A binder to this site on the DUF4136 domain-containing protein of Altibacter must suit two kinds of surface at once: a helix in which nonpolar side chains lie among serines and acids, and a neighbouring strand that offers backbone hydrogen bonds and a lysine. The binder here is a nanobody. All structures and binding outcomes below are computed, and none comes from an experiment.

Target sequence: MRGTIVMMLLLFSIANTGCASFKTSIVYTYTDMNNNTYHISGNKVRFDPVTASESSSGYYSGGTPFACILSEKSFLQIASLAESLLDASETHRTKRAMRTAILSSTENGSRRSVILAPSEARETLETLLASLRPD

Starting nanobody: QVQLQESGGGLVQAGGSLRLSCAASGITSRIFSMAWYRQTPGKQRERIAIIINDGSIGYVDSVKGRFTISRDDAKNTMYLQMNSLIPEDTAVYYCNLRILRNYEIYEFWGRGTQVTVSS

Modelled complex:
């Protein structure tokens, strides 16, 4: 009788379940070394380039603004690269030096922001974002 | 329904090794990331290792070179190989799963497994 009770207690202690946490939308913002900015929210991307009147030289322009709708696959690619860059602390800097970029994410009202040094992953993200321009 | 089952925790002497497992079931959407967190009493839960959907892996500095995260896609199971354990690694270790559905992130937690490293 006592050995059966111990075995039954062990059986009851094996069951574990995970619980769903609250769902959230993530917003990313990427600002390149020339201060041209992409905003990624849900299925939407918006590009806000620096205009000539905004530039320190008066001549630089980051191009034409655009907006587009993302597929879920494209969102996953962008978000995965962004999360990888947010996590790669060796690529982060404390100052907005030359050739640095800024990457931010907002999730559940909590914002993470990092200054990015040049890297292959940063270049890949920039190439992916630039490819979204409608032509 | 998504379920996460951790195993492999326990008591180990300093310098020893443990391998944690997190078996995930009920996943019907694309995995965004899987991660290990740990928590000591009185402190916030800390993410110590992550695998992102694109296969990239990240670690916090305190575990780099000692811990290795890996994933078996066929089993939907994540592992944490913990080597060269020190008393400061004593914590409850949690499995974390994030999935992507309709441009939204859904997050799931395991119940945790205790790791105790004795000096």

Residues are numbered sequentially along each chain, not by an antibody scheme. In the starting model, CDR1 residues R30 and F32 and CDR2 residues I52, N53, D54 and S56 lie along the target helix between L76 and S84. CDR3 spans both surfaces, with L100 and Y103 near target E72 and F75, and E104, I105 and Y106 along the strand. Binder R47 and R98 form salt bridges with target D87 and E107, respectively. Each step mutates the parent, meaning the best design so far, and is compared with it.

Step 1, I52V+D54G, is predicted to bind much more weakly. Binder I52 lies against target S80, E83 and S84, whereas the shorter valine reaches only S80. Glycine gives up the contact of D54 with target S80, and the hydrogen bond from binder S56 to target S84 also disappears. Thinner packing between CDR2 and the helix is a likely cause, though the two mutations cannot be separated.

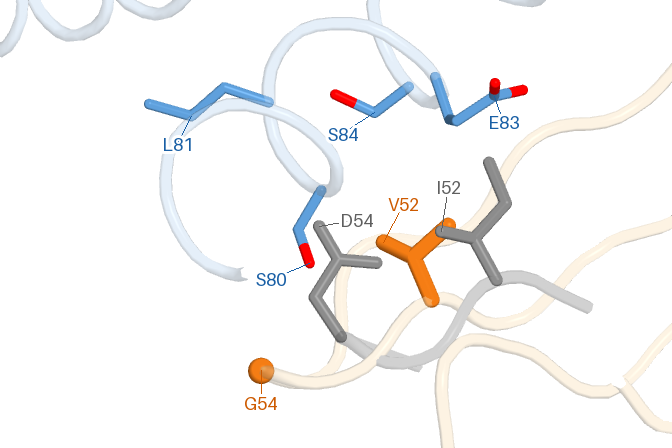
I52V+D54G beside target S80, L81, E83 and S84, with old side chains in gray, new ones in orange and target residues in blue. Here and below, any dashes link polar atoms that lie close in one sampled model; only those that persist from model to model count as bonds in the text.

In step 2, I50Y+L100R, the modelled interaction gets much weaker. In the parent, I50 of CDR2 only grazes target D87, while L100 rests on target E72, F75 and L76. The variant cannot be placed reliably, so its contacts are unknown. Arginine may be ill suited to that largely nonpolar patch, and the bulk of the tyrosine could also contribute.

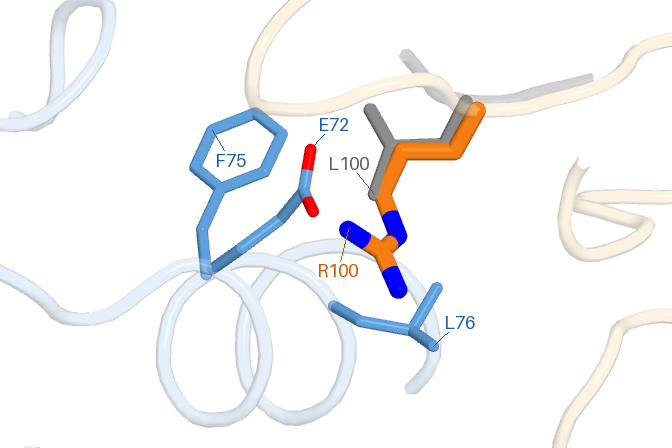
L100R, with the variant laid onto the parent's pose, near target E72, F75 and L76.

Step 3 introduces I52P+D54E and is predicted to impair binding. The longer glutamate extends the contact at position 54 from target S80 to Q77 and L81 as well, but proline trades the packing of isoleucine for a marginal touch on target S84. Binder S56 again loses its hydrogen bond. The wider reach at 54 apparently does not offset these losses.

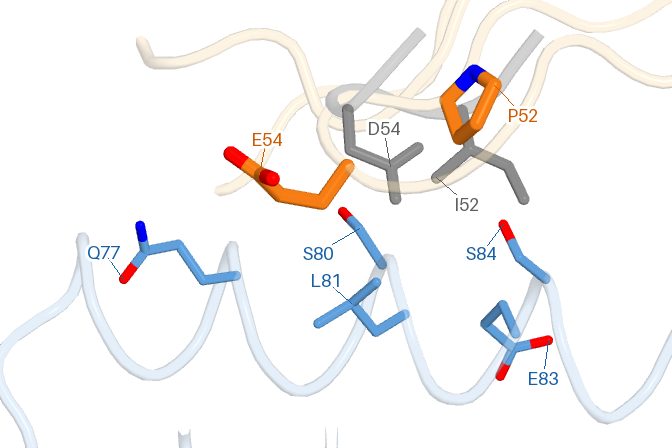
I52P+D54E with target Q77, S80, L81, E83 and S84.

The variant in step 4, Y103H+Y106D, is expected to be a much weaker binder. The parent's Y103 nestles among target G42, N43, L70, S71, E72 and F75 and hydrogen-bonds to the backbone of L70 and E72, while Y106 leans on target K23. No dependable binding geometry emerges for the variant. Replacing both large rings plausibly removes much of the surface that seats CDR3.

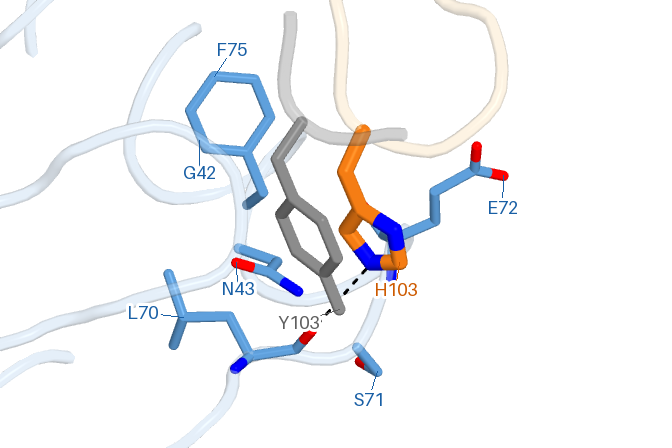
Y103H with target G42, N43, L70, S71, E72 and F75.

Step 5, R101Y+Y103L, is expected to reduce affinity sharply. Binder R101 has only a glancing contact with target E72, and the tyrosine finds no lasting partner. The nanobody adopts a different pose, in which L103 meets target T127 instead of the pocket around F75. Together with step 4, this suggests that Y103 helps fix the binding orientation, although neither step mutates it alone.

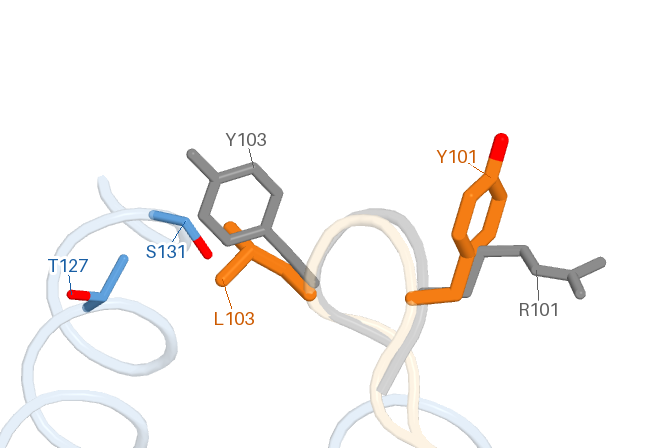
R101Y+Y103L, with the parent laid onto the variant's pose, near target T127 and S131.

With F32Y+G58I, step 6 is predicted to bind far more weakly. Binder F32 covers target L76, A79 and E83; tyrosine keeps L76 and A79 and hydrogen-bonds to target Y28, but leaves E83. In CDR2, isoleucine contacts target S84 where glycine only brushes D87, and the bond from binder S56 to S84 is lost. The added bulk at either position may disturb the fit along the helix.

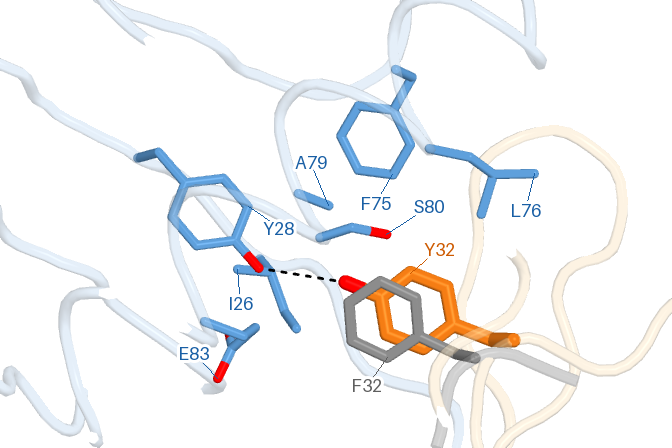
F32Y among target I26, Y28, F75, L76, A79, S80 and E83.

Step 7 makes N53L+E104D, and the modelled interaction gets much weaker. Position 53 still touches target L76, and aspartate keeps the salt bridge to target K23 while adding a hydrogen bond to S25. Elsewhere, binder R47 gains a salt bridge with target E83, and binder D61 a hydrogen bond to target S89. Against this, S56 loses its bond to target S84, and the Y103 backbone its bond to target E72. These mixed changes do not readily explain so large an effect.

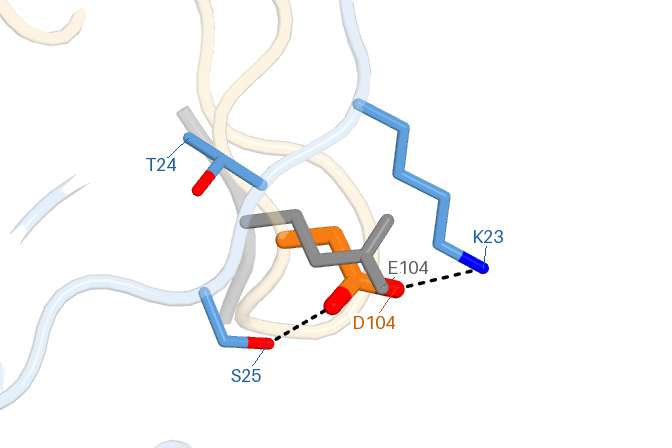
E104D beside target K23, T24 and S25.

In step 8, I52P+E104R is predicted to impair binding severely. Proline makes no persistent contact with the helix, and the S56 hydrogen bond is absent. Arginine hydrogen-bonds to target S25 but forfeits the packing and salt bridge of E104 with target K23. Placing a positive charge near that lysine probably compounds the loss in CDR2.

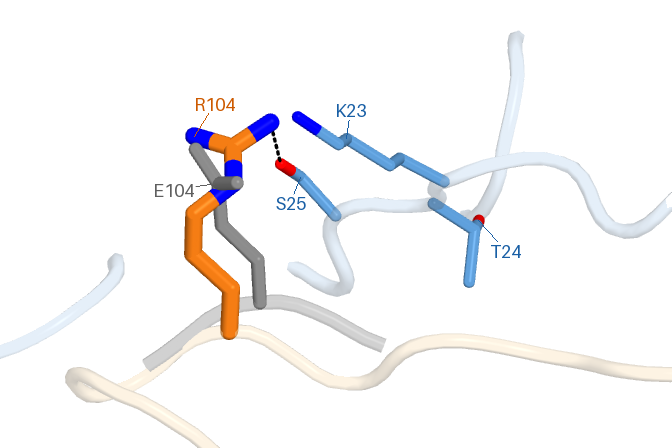
E104R beside target K23, T24 and S25.

Step 9, I105V+Y106F, is expected to give a far weaker binder. Valine preserves the backbone hydrogen bond with target T24 and the packing against T24 and I26, and phenylalanine stays on target K23. Binder F32 gains a contact with target I26, while S56 loses its hydrogen bond. The mutations remove only a methylene and a hydroxyl, and the contacts leave the size of the change unexplained.

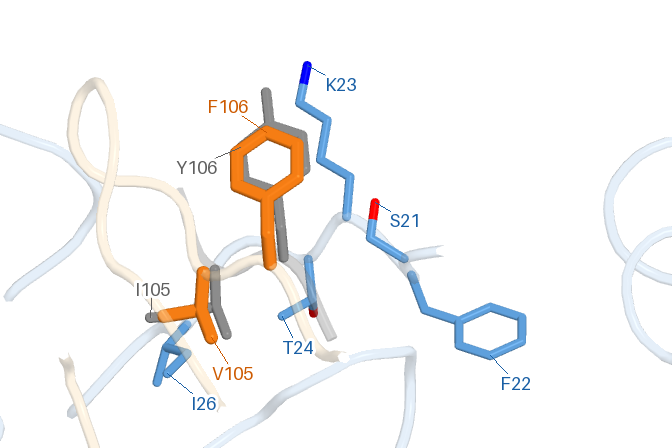
I105V+Y106F along target S21, F22, K23, T24 and I26.

L100I+E107S, in step 10, is expected to reduce affinity greatly. The parent's L100 sits on target E72, F75 and L76, and binder E107 skims target A20 and S21. The variant's placement is too uncertain for new contacts to be assigned. Since step 2 ends similarly, the shape of leucine may matter at position 100, but both variants carry a second mutation.

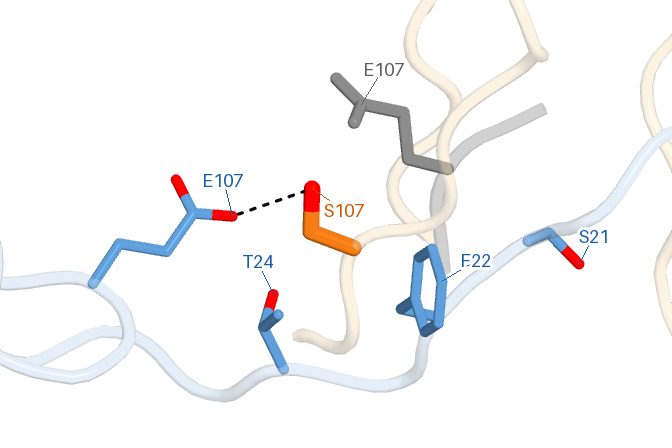
Binder mutation E107S near target S21, F22, T24 and the target's own E107.

Step 11, G58R+F108I, is predicted to bind more weakly. Arginine turns the faint contact of glycine with target D87 into packing and forms a salt bridge with target E90. In CDR3, isoleucine, like phenylalanine, stays at the fringe of target C19, A20 and S21. The contacts offer no clear cause, and they show that a new salt bridge does not guarantee a better prediction.

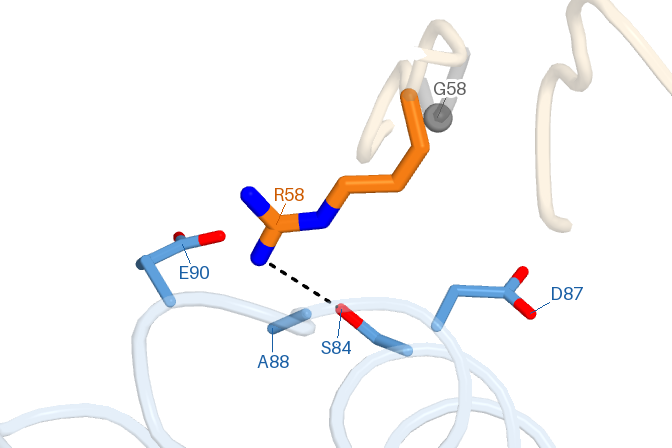
G58R with target S84, D87, A88 and E90.

In step 12, I52V+Y59D, the modelled interaction gets far weaker. Valine again retains target S80 while losing E83 and S84, and position 59 of CDR2 remains peripheral near target D87. Binder R47 gains a salt bridge with target E83 and I50 a contact with target D87, but D54 and S56 disengage from the helix. As in step 1, shortening residue 52 may loosen CDR2, and an added acid near D87 could also be unfavorable.

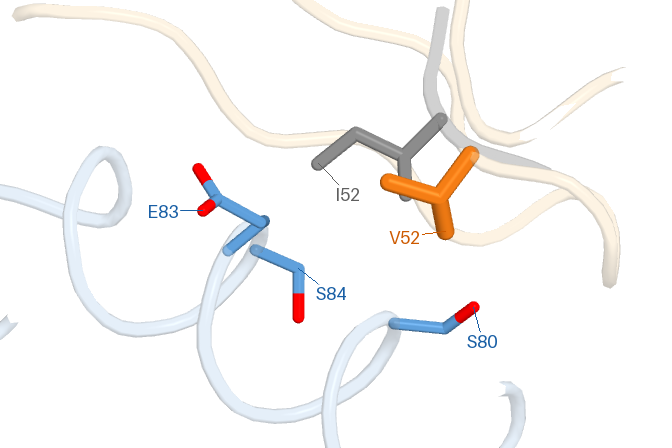
I52V with target S80, E83 and S84.

Step 13, I52Y+E107I, is predicted to bind more tightly and becomes the parent. Tyrosine keeps the contact with target E83 and reaches along the helix to hydrogen-bond with D87. In CDR3, where glutamate is barely engaged, I107 forms a backbone hydrogen bond with target F22 and rests against T24. Its β-branched side chain may favor the extended conformation needed for strand pairing. Either mutation or both could be responsible. The S56 hydrogen bond is lost here too, so it appears dispensable.

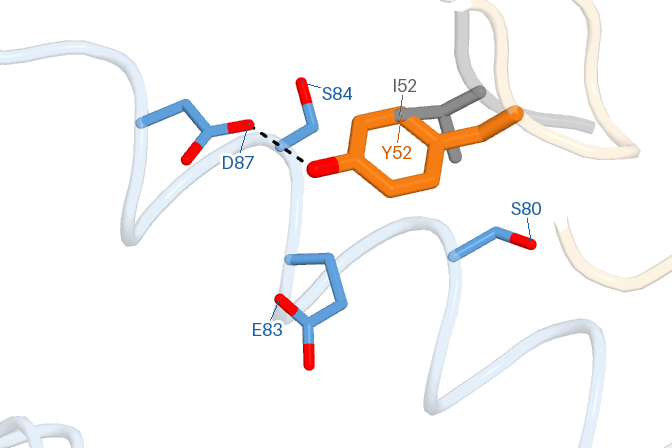
I52Y with target S80, E83, S84 and D87.

Step 14 adds R98G+E104N to this parent and is expected to be a much weaker binder. Glycine abolishes the salt bridge from R98 to target E107. Asparagine still touches target K23 and hydrogen-bonds to S25, but has no charge to pair with the lysine. Binder L4, I105 and I107 also lose their packing against target C19, I26 and T24, respectively. Removing both charge pairs seems to loosen CDR3 from the strand.

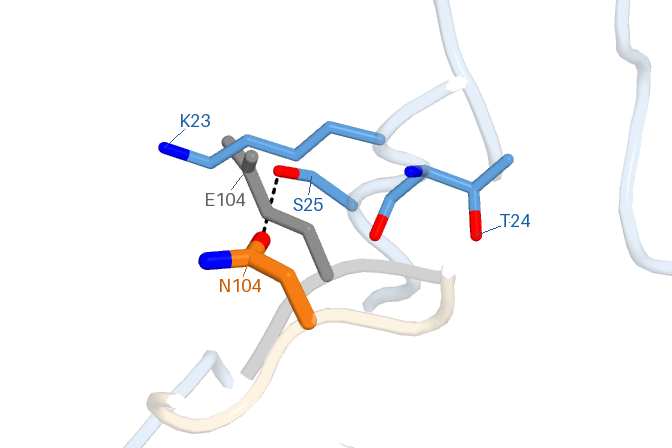
E104N beside target K23, T24 and S25.

In step 15, D54N+G58N is expected to enhance affinity, and both mutations are carried forward. N54 keeps the contact of aspartate with target S80, and N58 lies against target D87, where the parent's glycine has no stable contact. Binder R30 gains a salt bridge with target E72, although L4 and I107 lose their packing against target C19 and T24. Removing a negative charge and adding a neutral polar side chain plausibly suits this acidic helix, but the share of each is unresolved.

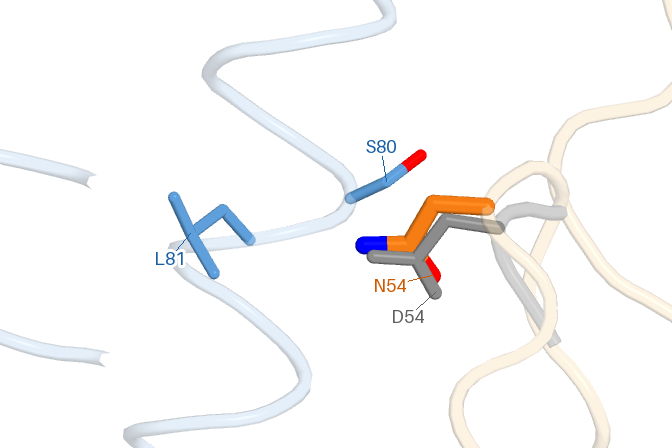
D54N beside target S80 and L81.

Step 16, Y52K+N53S, leaves predicted binding essentially unchanged, and the parent is retained. Lysine lies along target E83, S84 and D87, as tyrosine does in the current parent, and replaces the hydrogen bond to D87 with a salt bridge. Serine keeps the contact with target L76 and adds a hydrogen bond to S80. Binder F32 picks up target I26, and the bond from S56 to target S84 returns. A long side chain with a polar tip may be what matters at position 52, whether aromatic or not.

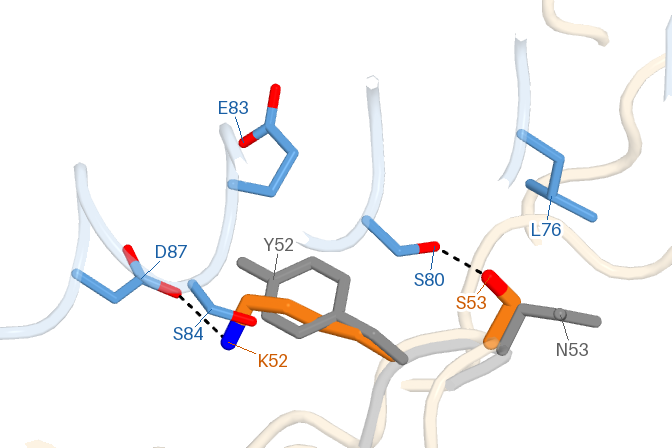
Y52K+N53S with target L76, S80, E83, S84 and D87.

The best design overall is that of step 15, which carries I52Y+D54N+G58N+E107I. It is predicted to bind much more tightly than the starting nanobody, and its interface is modelled with confidence.

Final sequence: QVQLQESGGGLVQAGGSLRLSCAASGITSRIFSMAWYRQTPGKQRERIAIIYNNGSINYVDSVKGRFTISRDDAKNTMYLQMNSLIPEDTAVYYCNLRILRNYEIYIFWGRGTQVTVSS

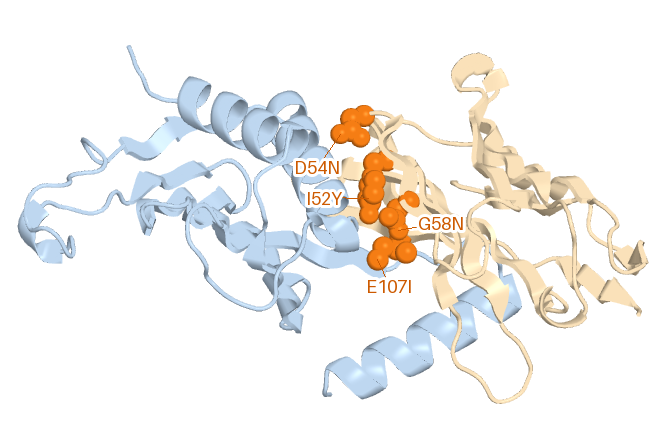
The whole final complex, with the target in pale blue, the binder in pale orange and the side chains that differ from the start as orange spheres.

Along the target helix, the predictions favor a side chain at binder position 52 that is long enough to cover target E83 and S84 and make a polar contact with D87. Tyrosine serves, as does lysine when paired with N53S, whereas every variant with valine or proline there fares worse. Neutral asparagines at 54 and 58 are favored as a pair. The nonpolar patch of target F75, L76 and A79 is best served by keeping binder F32, L100 and Y103, the last also hydrogen-bonding to the target backbone.

Along the strand, the favored design has isoleucines at binder positions 105 and 107, whose backbones pair with target T24 and F22, and keeps E104 and Y106 on target K23. Binder R30, R47 and R98 complement target E72, D87 and E107. The predictions argue against removing or reversing the CDR3 charge pairs, replacing L100 or Y103, and assuming that conservative substitutions at 104 to 106 are harmless. Because every step changes two residues, these preferences for individual positions remain inferences.